Engineer: The target is bleomycin resistance protein, and the site is a patch of strands and adjoining loops. The binder is a nanobody, numbered sequentially rather than by an antibody scheme.

Target: MPKLGAVTPILRIFDVAKAHEFYLGFLGFEVRFQHRFDDNAPLYTGIARDGCELHLSEHHGDGSPGSHVRVEVADIAALHRELTAKKYRYARPGLEETPWGTREVTVDDPFGNRLTFSESTPAG

Starting nanobody: EVQLVESGGGLVQPGRSLTLSCAASGFTSSPVYMGWYRQAPGKQRELVAAILFHHTKYADSVKGRFTISRDNAKNSIYLQMNSLRPEDTALYYCAAQGRTDLEPYWGQGTQVTVSS

Analyst: Every structure and binding effect discussed here is calculated, not measured. At the start, CDR1 and CDR2 cover the target's Phe33, His35, Phe37 and Tyr44, and CDR2 also reaches its Asp38 and Asp62. CDR3 meets the target's Thr8, Gln34 and Glu53.

Engineer: What does tyrosine in place of the binder's Lys57 do?

Analyst: Lys57, in CDR2, rests against target Phe37 and forms a salt bridge with target Asp38. Predicted affinity is about unchanged, so lysine stays. Tyrosine keeps only the Phe37 contact, suggesting that the salt bridge is dispensable.

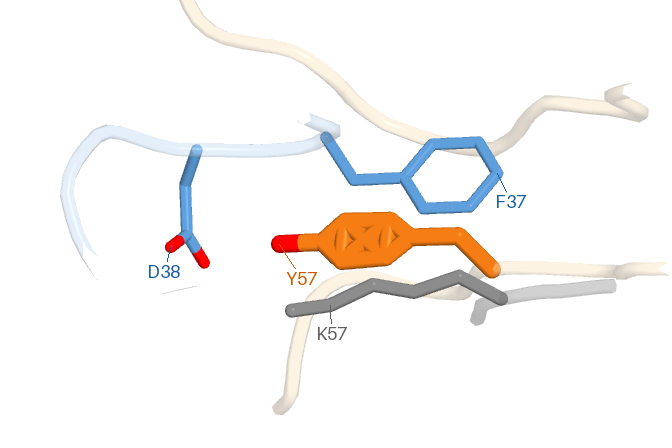
Tyrosine (orange) in place of Lys57 (gray), with target Phe37 and Asp38 (blue). In every panel, a dashed line is a polar contact in that particular model; the description keeps to bonds found in a majority of the models.

Engineer: And asparagine in place of Thr100, in CDR3?

Analyst: Thr100 only grazes target Arg32. The substitution is computed to be favorable and enters the parent sequence, the running best on which trials build. Asparagine touches Arg32 just as lightly, so the contacts don't explain the gain.

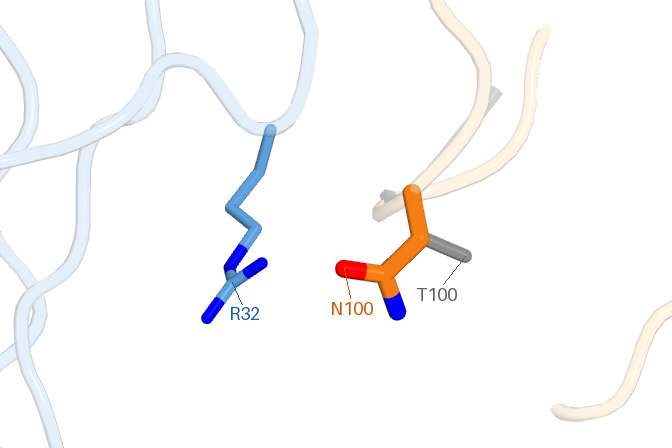
Asparagine in place of Thr100, with target Arg32.

Engineer: What about valine in place of Lys57 together with tyrosine in place of Arg99?

Analyst: Lys57 meets target Phe37 and Asp38, while Arg99, in CDR3, now lies against target Phe33 and pairs with target Glu53. The calculation disfavors the combination. Valine retains only Phe37. Tyrosine contacts the target's Arg32, Phe33 and Glu53, hydrogen-bonding to the last, and binder Asn100 gains a hydrogen bond to Arg32. Losing both salt bridges may outweigh these additions, but neither substitution can be blamed alone.

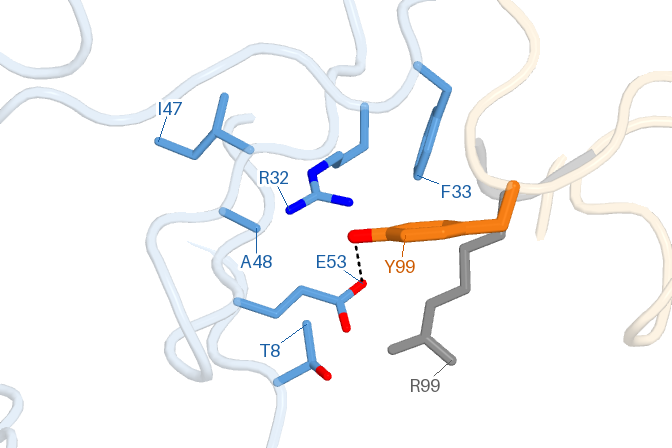
Tyrosine in place of Arg99, with target residues including Arg32, Phe33 and Glu53.

Engineer: How does isoleucine in place of Lys57 fare?

Analyst: Against the parent sequence, whose lysine touches target Phe37 and Asp38, predicted affinity decreases sharply. No reliable binding arrangement emerges. A hydrophobic side chain branched near the backbone may fit poorly here.

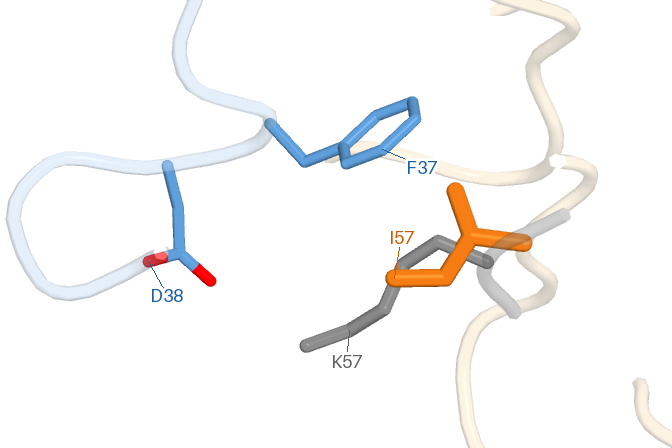
Isoleucine in place of Lys57, with target Phe37 and Asp38.

Engineer: And isoleucine in place of the binder's Arg99?

Analyst: Arginine contacts target Phe33 and Glu53, and this replacement is predicted to diminish binding. Isoleucine keeps Phe33 but loses the salt bridge, perhaps leaving nonpolar bulk beside an unpaired charge.

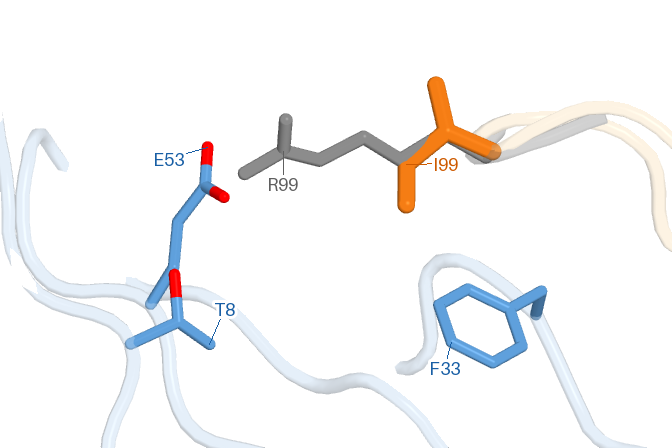
Isoleucine in place of Arg99, with target Thr8, Phe33 and Glu53.

Engineer: What happens with histidine in place of Arg99?

Analyst: The same contacts with target Phe33 and Glu53 are at stake. The computed effect is roughly neutral, and arginine stays. Histidine only brushes those residues and target Arg32, so close contact here seems optional.

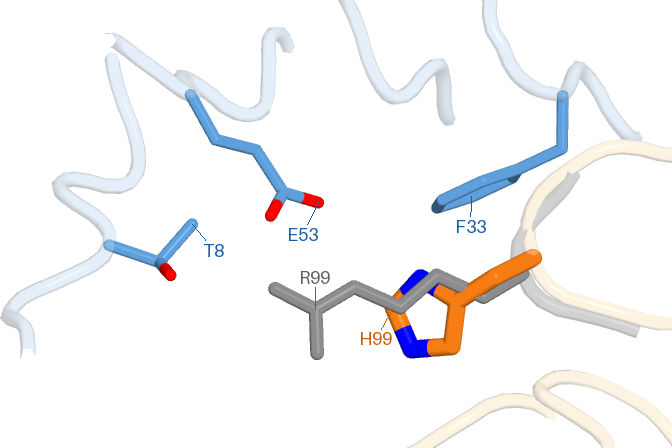
Histidine in place of Arg99, with target Thr8, Phe33 and Glu53.

Engineer: What about glutamine in place of the binder's His55?

Analyst: This CDR2 histidine nestles against the target's Phe37, His59 and Asp62, hydrogen-bonding to the aspartate. The substitution is strongly disfavored by the calculation, and the nanobody cannot be placed with confidence. Glutamine can form hydrogen bonds too, so the ring's shape may be what is missed.

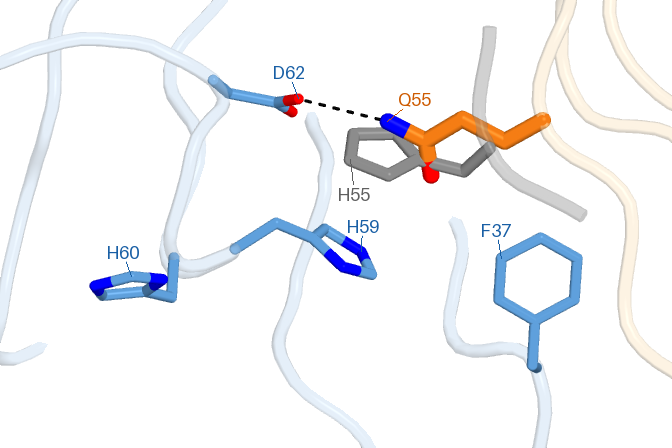
Glutamine in place of binder His55, with target Phe37, His59, His60 and Asp62.

Engineer: And next door, glycine in place of His54?

Analyst: His54 also hydrogen-bonds to target Asp62. Predicted affinity decreases greatly, with no trustworthy model of the complex. Removing the side chain presumably costs that bond and may loosen CDR2.

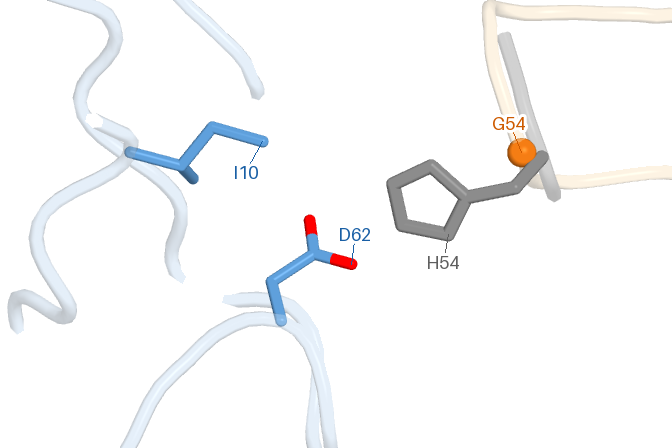
Glycine in place of His54, with target Ile10 and Asp62.

Engineer: Suppose the binder has tyrosine in place of Val32 and threonine in place of Gln97.

Analyst: Val32, in CDR1, leans on target Phe33, and Gln97, in CDR3, hydrogen-bonds to the backbone of target Gln34. The pair is computed to be highly unfavorable, and the binding geometry becomes uncertain. Tyrosine might crowd the site or threonine might fall short of the backbone; this trial cannot separate them.

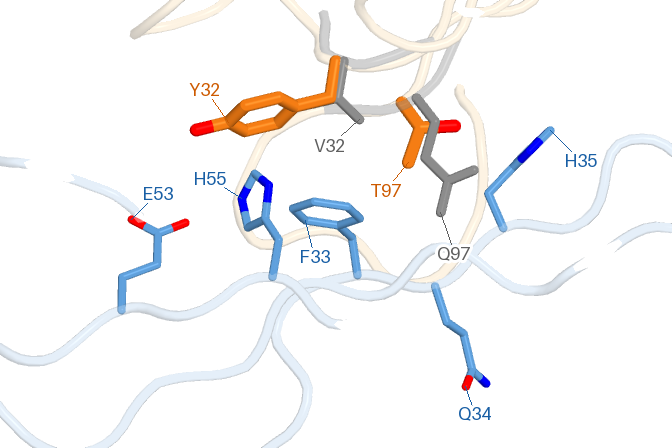
Tyrosine in place of Val32 and threonine in place of Gln97, with target residues including Phe33, Gln34 and His35.

Engineer: What does threonine in place of the binder's Tyr33 do?

Analyst: That CDR1 tyrosine lies against target His35 and Phe37. The substitution is predicted to boost binding and is carried forward. Threonine touches His35 and hydrogen-bonds to it, while binder Leu102 gains contact with target Val31. A smaller polar residue may let the surfaces settle together.

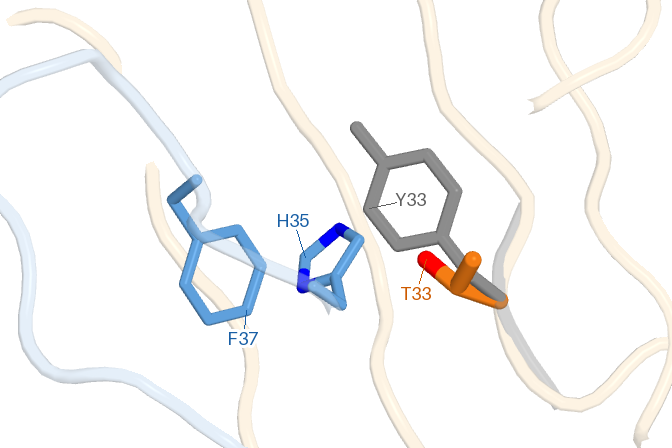
Threonine in place of Tyr33, with target His35 and Phe37.

Engineer: How about serine in place of that Thr33, with proline in place of Arg99?

Analyst: Thr33 bonds to target His35, and Arg99 contacts target Phe33 and Glu53. Predicted affinity increases, and both substitutions join the parent sequence. Serine preserves the His35 packing and hydrogen bond, whereas proline gives up the salt bridge and only skims target Arg32 and Phe33. Proline might steady CDR3, but the credit belongs to the pair.

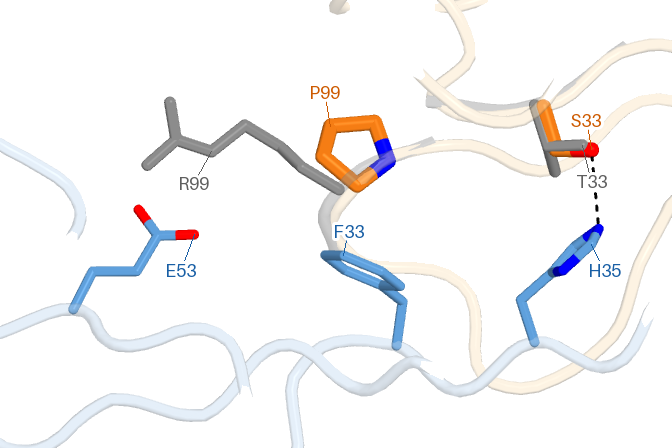
Serine in place of Thr33 and proline in place of Arg99, with target Phe33, His35 and Glu53.

Engineer: And histidine in place of Gly98, in CDR3?

Analyst: Glycine hardly reaches target Phe33. The change is computed to be unfavorable. Histidine makes no closer contact, and binder Gln97 loses its bond to the target's Gln34 backbone, possibly because the loop shifts.

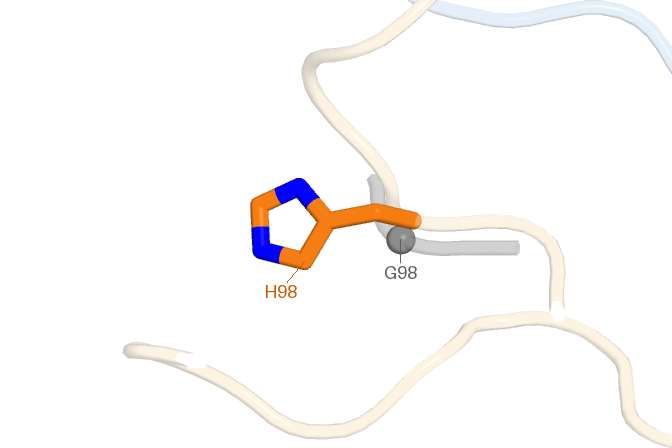
Histidine in place of Gly98, with no target residue near enough to draw.

Engineer: What about glutamine in place of the binder's Lys57?

Analyst: Lysine still meets target Phe37 and Asp38. The calculation has no clear preference, so lysine remains. Glutamine keeps the Phe37 contact, again suggesting that the charge is optional.

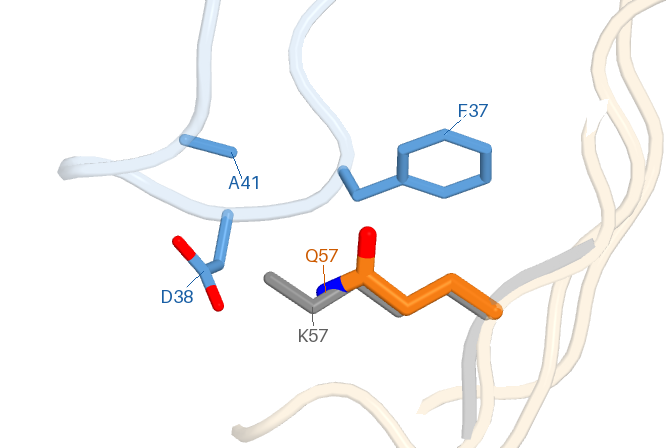
Glutamine in place of Lys57, with target Phe37, Asp38 and Ala41.

Engineer: In CDR3, what follows from methionine in place of Gln97 and asparagine in place of Asp101?

Analyst: Gln97 bonds to the target's Gln34 backbone, and Asp101 shares a backbone-to-backbone hydrogen bond with target Arg32. Predicted binding holds about level, and neither is adopted. Asparagine preserves the backbone pairing, while methionine lies against target Phe33, which may offset the lost Gln34 bond.

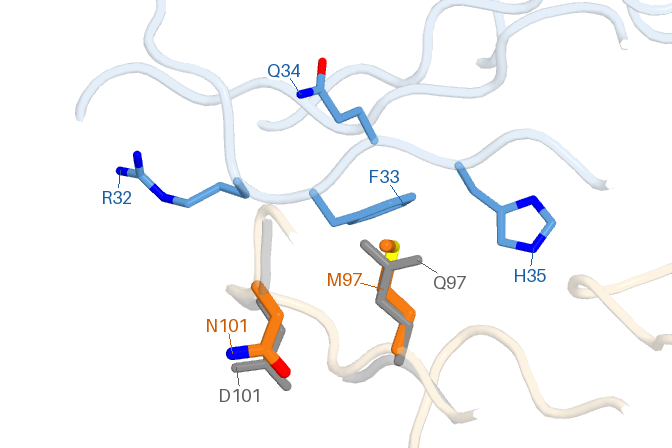
Methionine in place of Gln97 and asparagine in place of Asp101, with target Arg32, Phe33, Gln34 and His35.

Engineer: And in CDR2, alanine in place of Phe53 with tyrosine in place of His55?

Analyst: Phe53 sits among the target's Phe33, Tyr44 and His55, and the binder's own His55 meets target Phe37, His59 and Asp62. Together these substitutions are predicted to diminish binding severely. Alanine has no lasting contact, while tyrosine keeps histidine's partners and hydrogen-bonds to both the side chain and backbone of Asp62. Lost aromatic packing is a plausible cause, though it is not isolated.

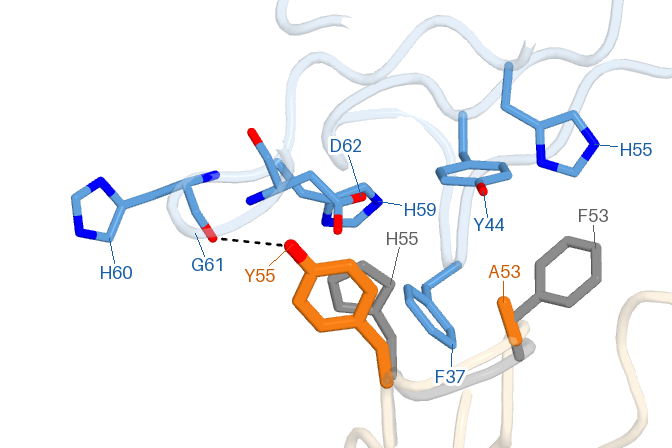
Alanine in place of Phe53 and tyrosine in place of binder His55, with target residues including Phe37, Tyr44, His55 and Asp62.

Engineer: What about threonine in place of the binder's Asn100, restoring the original residue?

Analyst: Asparagine lightly touches target Arg32. Predicted affinity scarcely moves, so it stays. Threonine's contact is equally marginal, and the earlier advantage may have depended on the surrounding sequence.

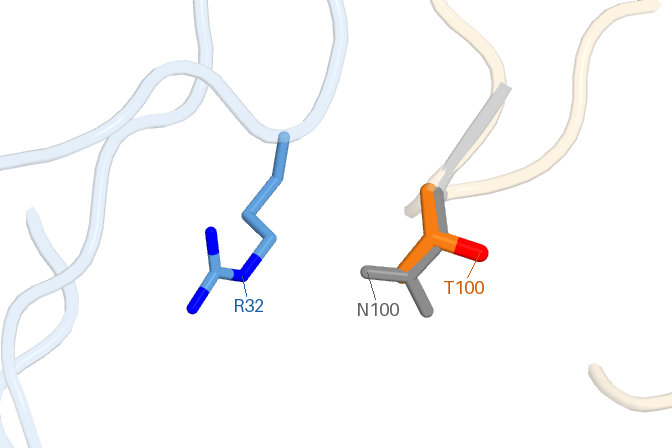
Threonine in place of Asn100, with target Arg32.

Engineer: And leucine in place of the binder's Lys57?

Analyst: Lysine's partners remain target Phe37 and Asp38. Leucine is disfavored by the calculation. It keeps only Phe37, but so do the tolerated tyrosine and glutamine, which suggests that a polar group matters near Asp38.

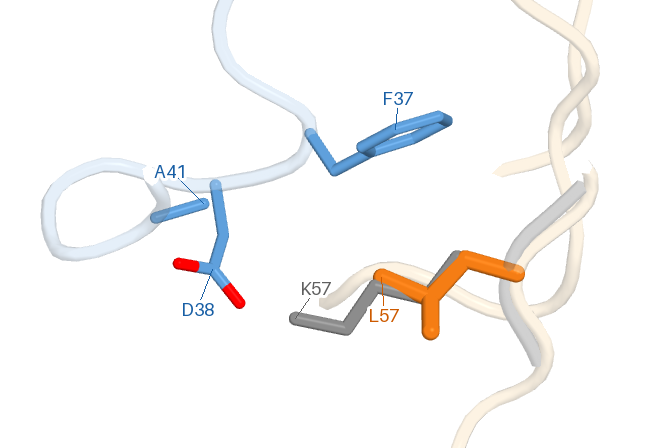
Leucine in place of Lys57, with target Phe37, Asp38 and Ala41.

Engineer: Which design is best overall?

Analyst: The one with serine in place of Tyr33, proline in place of Arg99 and asparagine in place of Thr100. It is computed to be far more favorable than the start, with a confidently modelled interface.

Its sequence: EVQLVESGGGLVQPGRSLTLSCAASGFTSSPVSMGWYRQAPGKQRELVAAILFHHTKYADSVKGRFTISRDNAKNSIYLQMNSLRPEDTALYYCAAQGPNDLEPYWGQGTQVTVSS

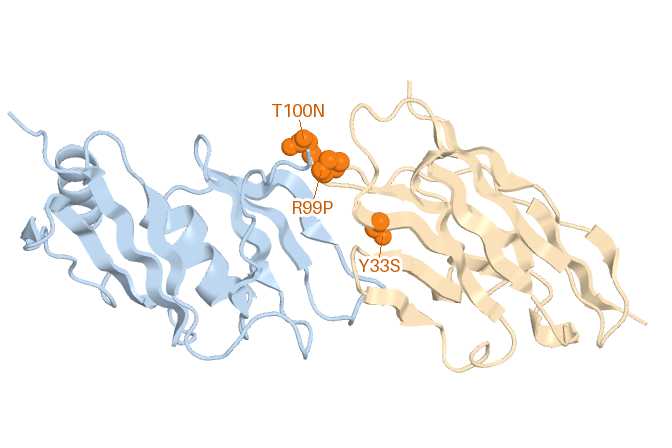
The final complex, with the target pale blue, the binder pale orange and side chains that differ from the start as orange spheres.

Engineer: So what does this target want from a binder?

Analyst: The predictions favor preserving CDR2: hydrophobic Ala50, Leu52 and Phe53 against the target's aromatic patch, and histidines at binder positions 54 and 55 bonding to target Asp62. Binder position 57 does best with a side chain that touches target Phe37 and has a polar end, such as lysine, glutamine or tyrosine.

In CDR1, they favor a small hydroxyl-bearing residue at position 33 facing target His35, with Val32 retained against target Phe33. CDR3 holds the target's backbone through Gln97 and Asp101 and reaches target Val31 through Leu102, while position 99 can do without a salt bridge.

They argue against purely aliphatic residues at binder position 57, isoleucine at 99, histidine at 98, and stripping the rings from positions 53 to 55.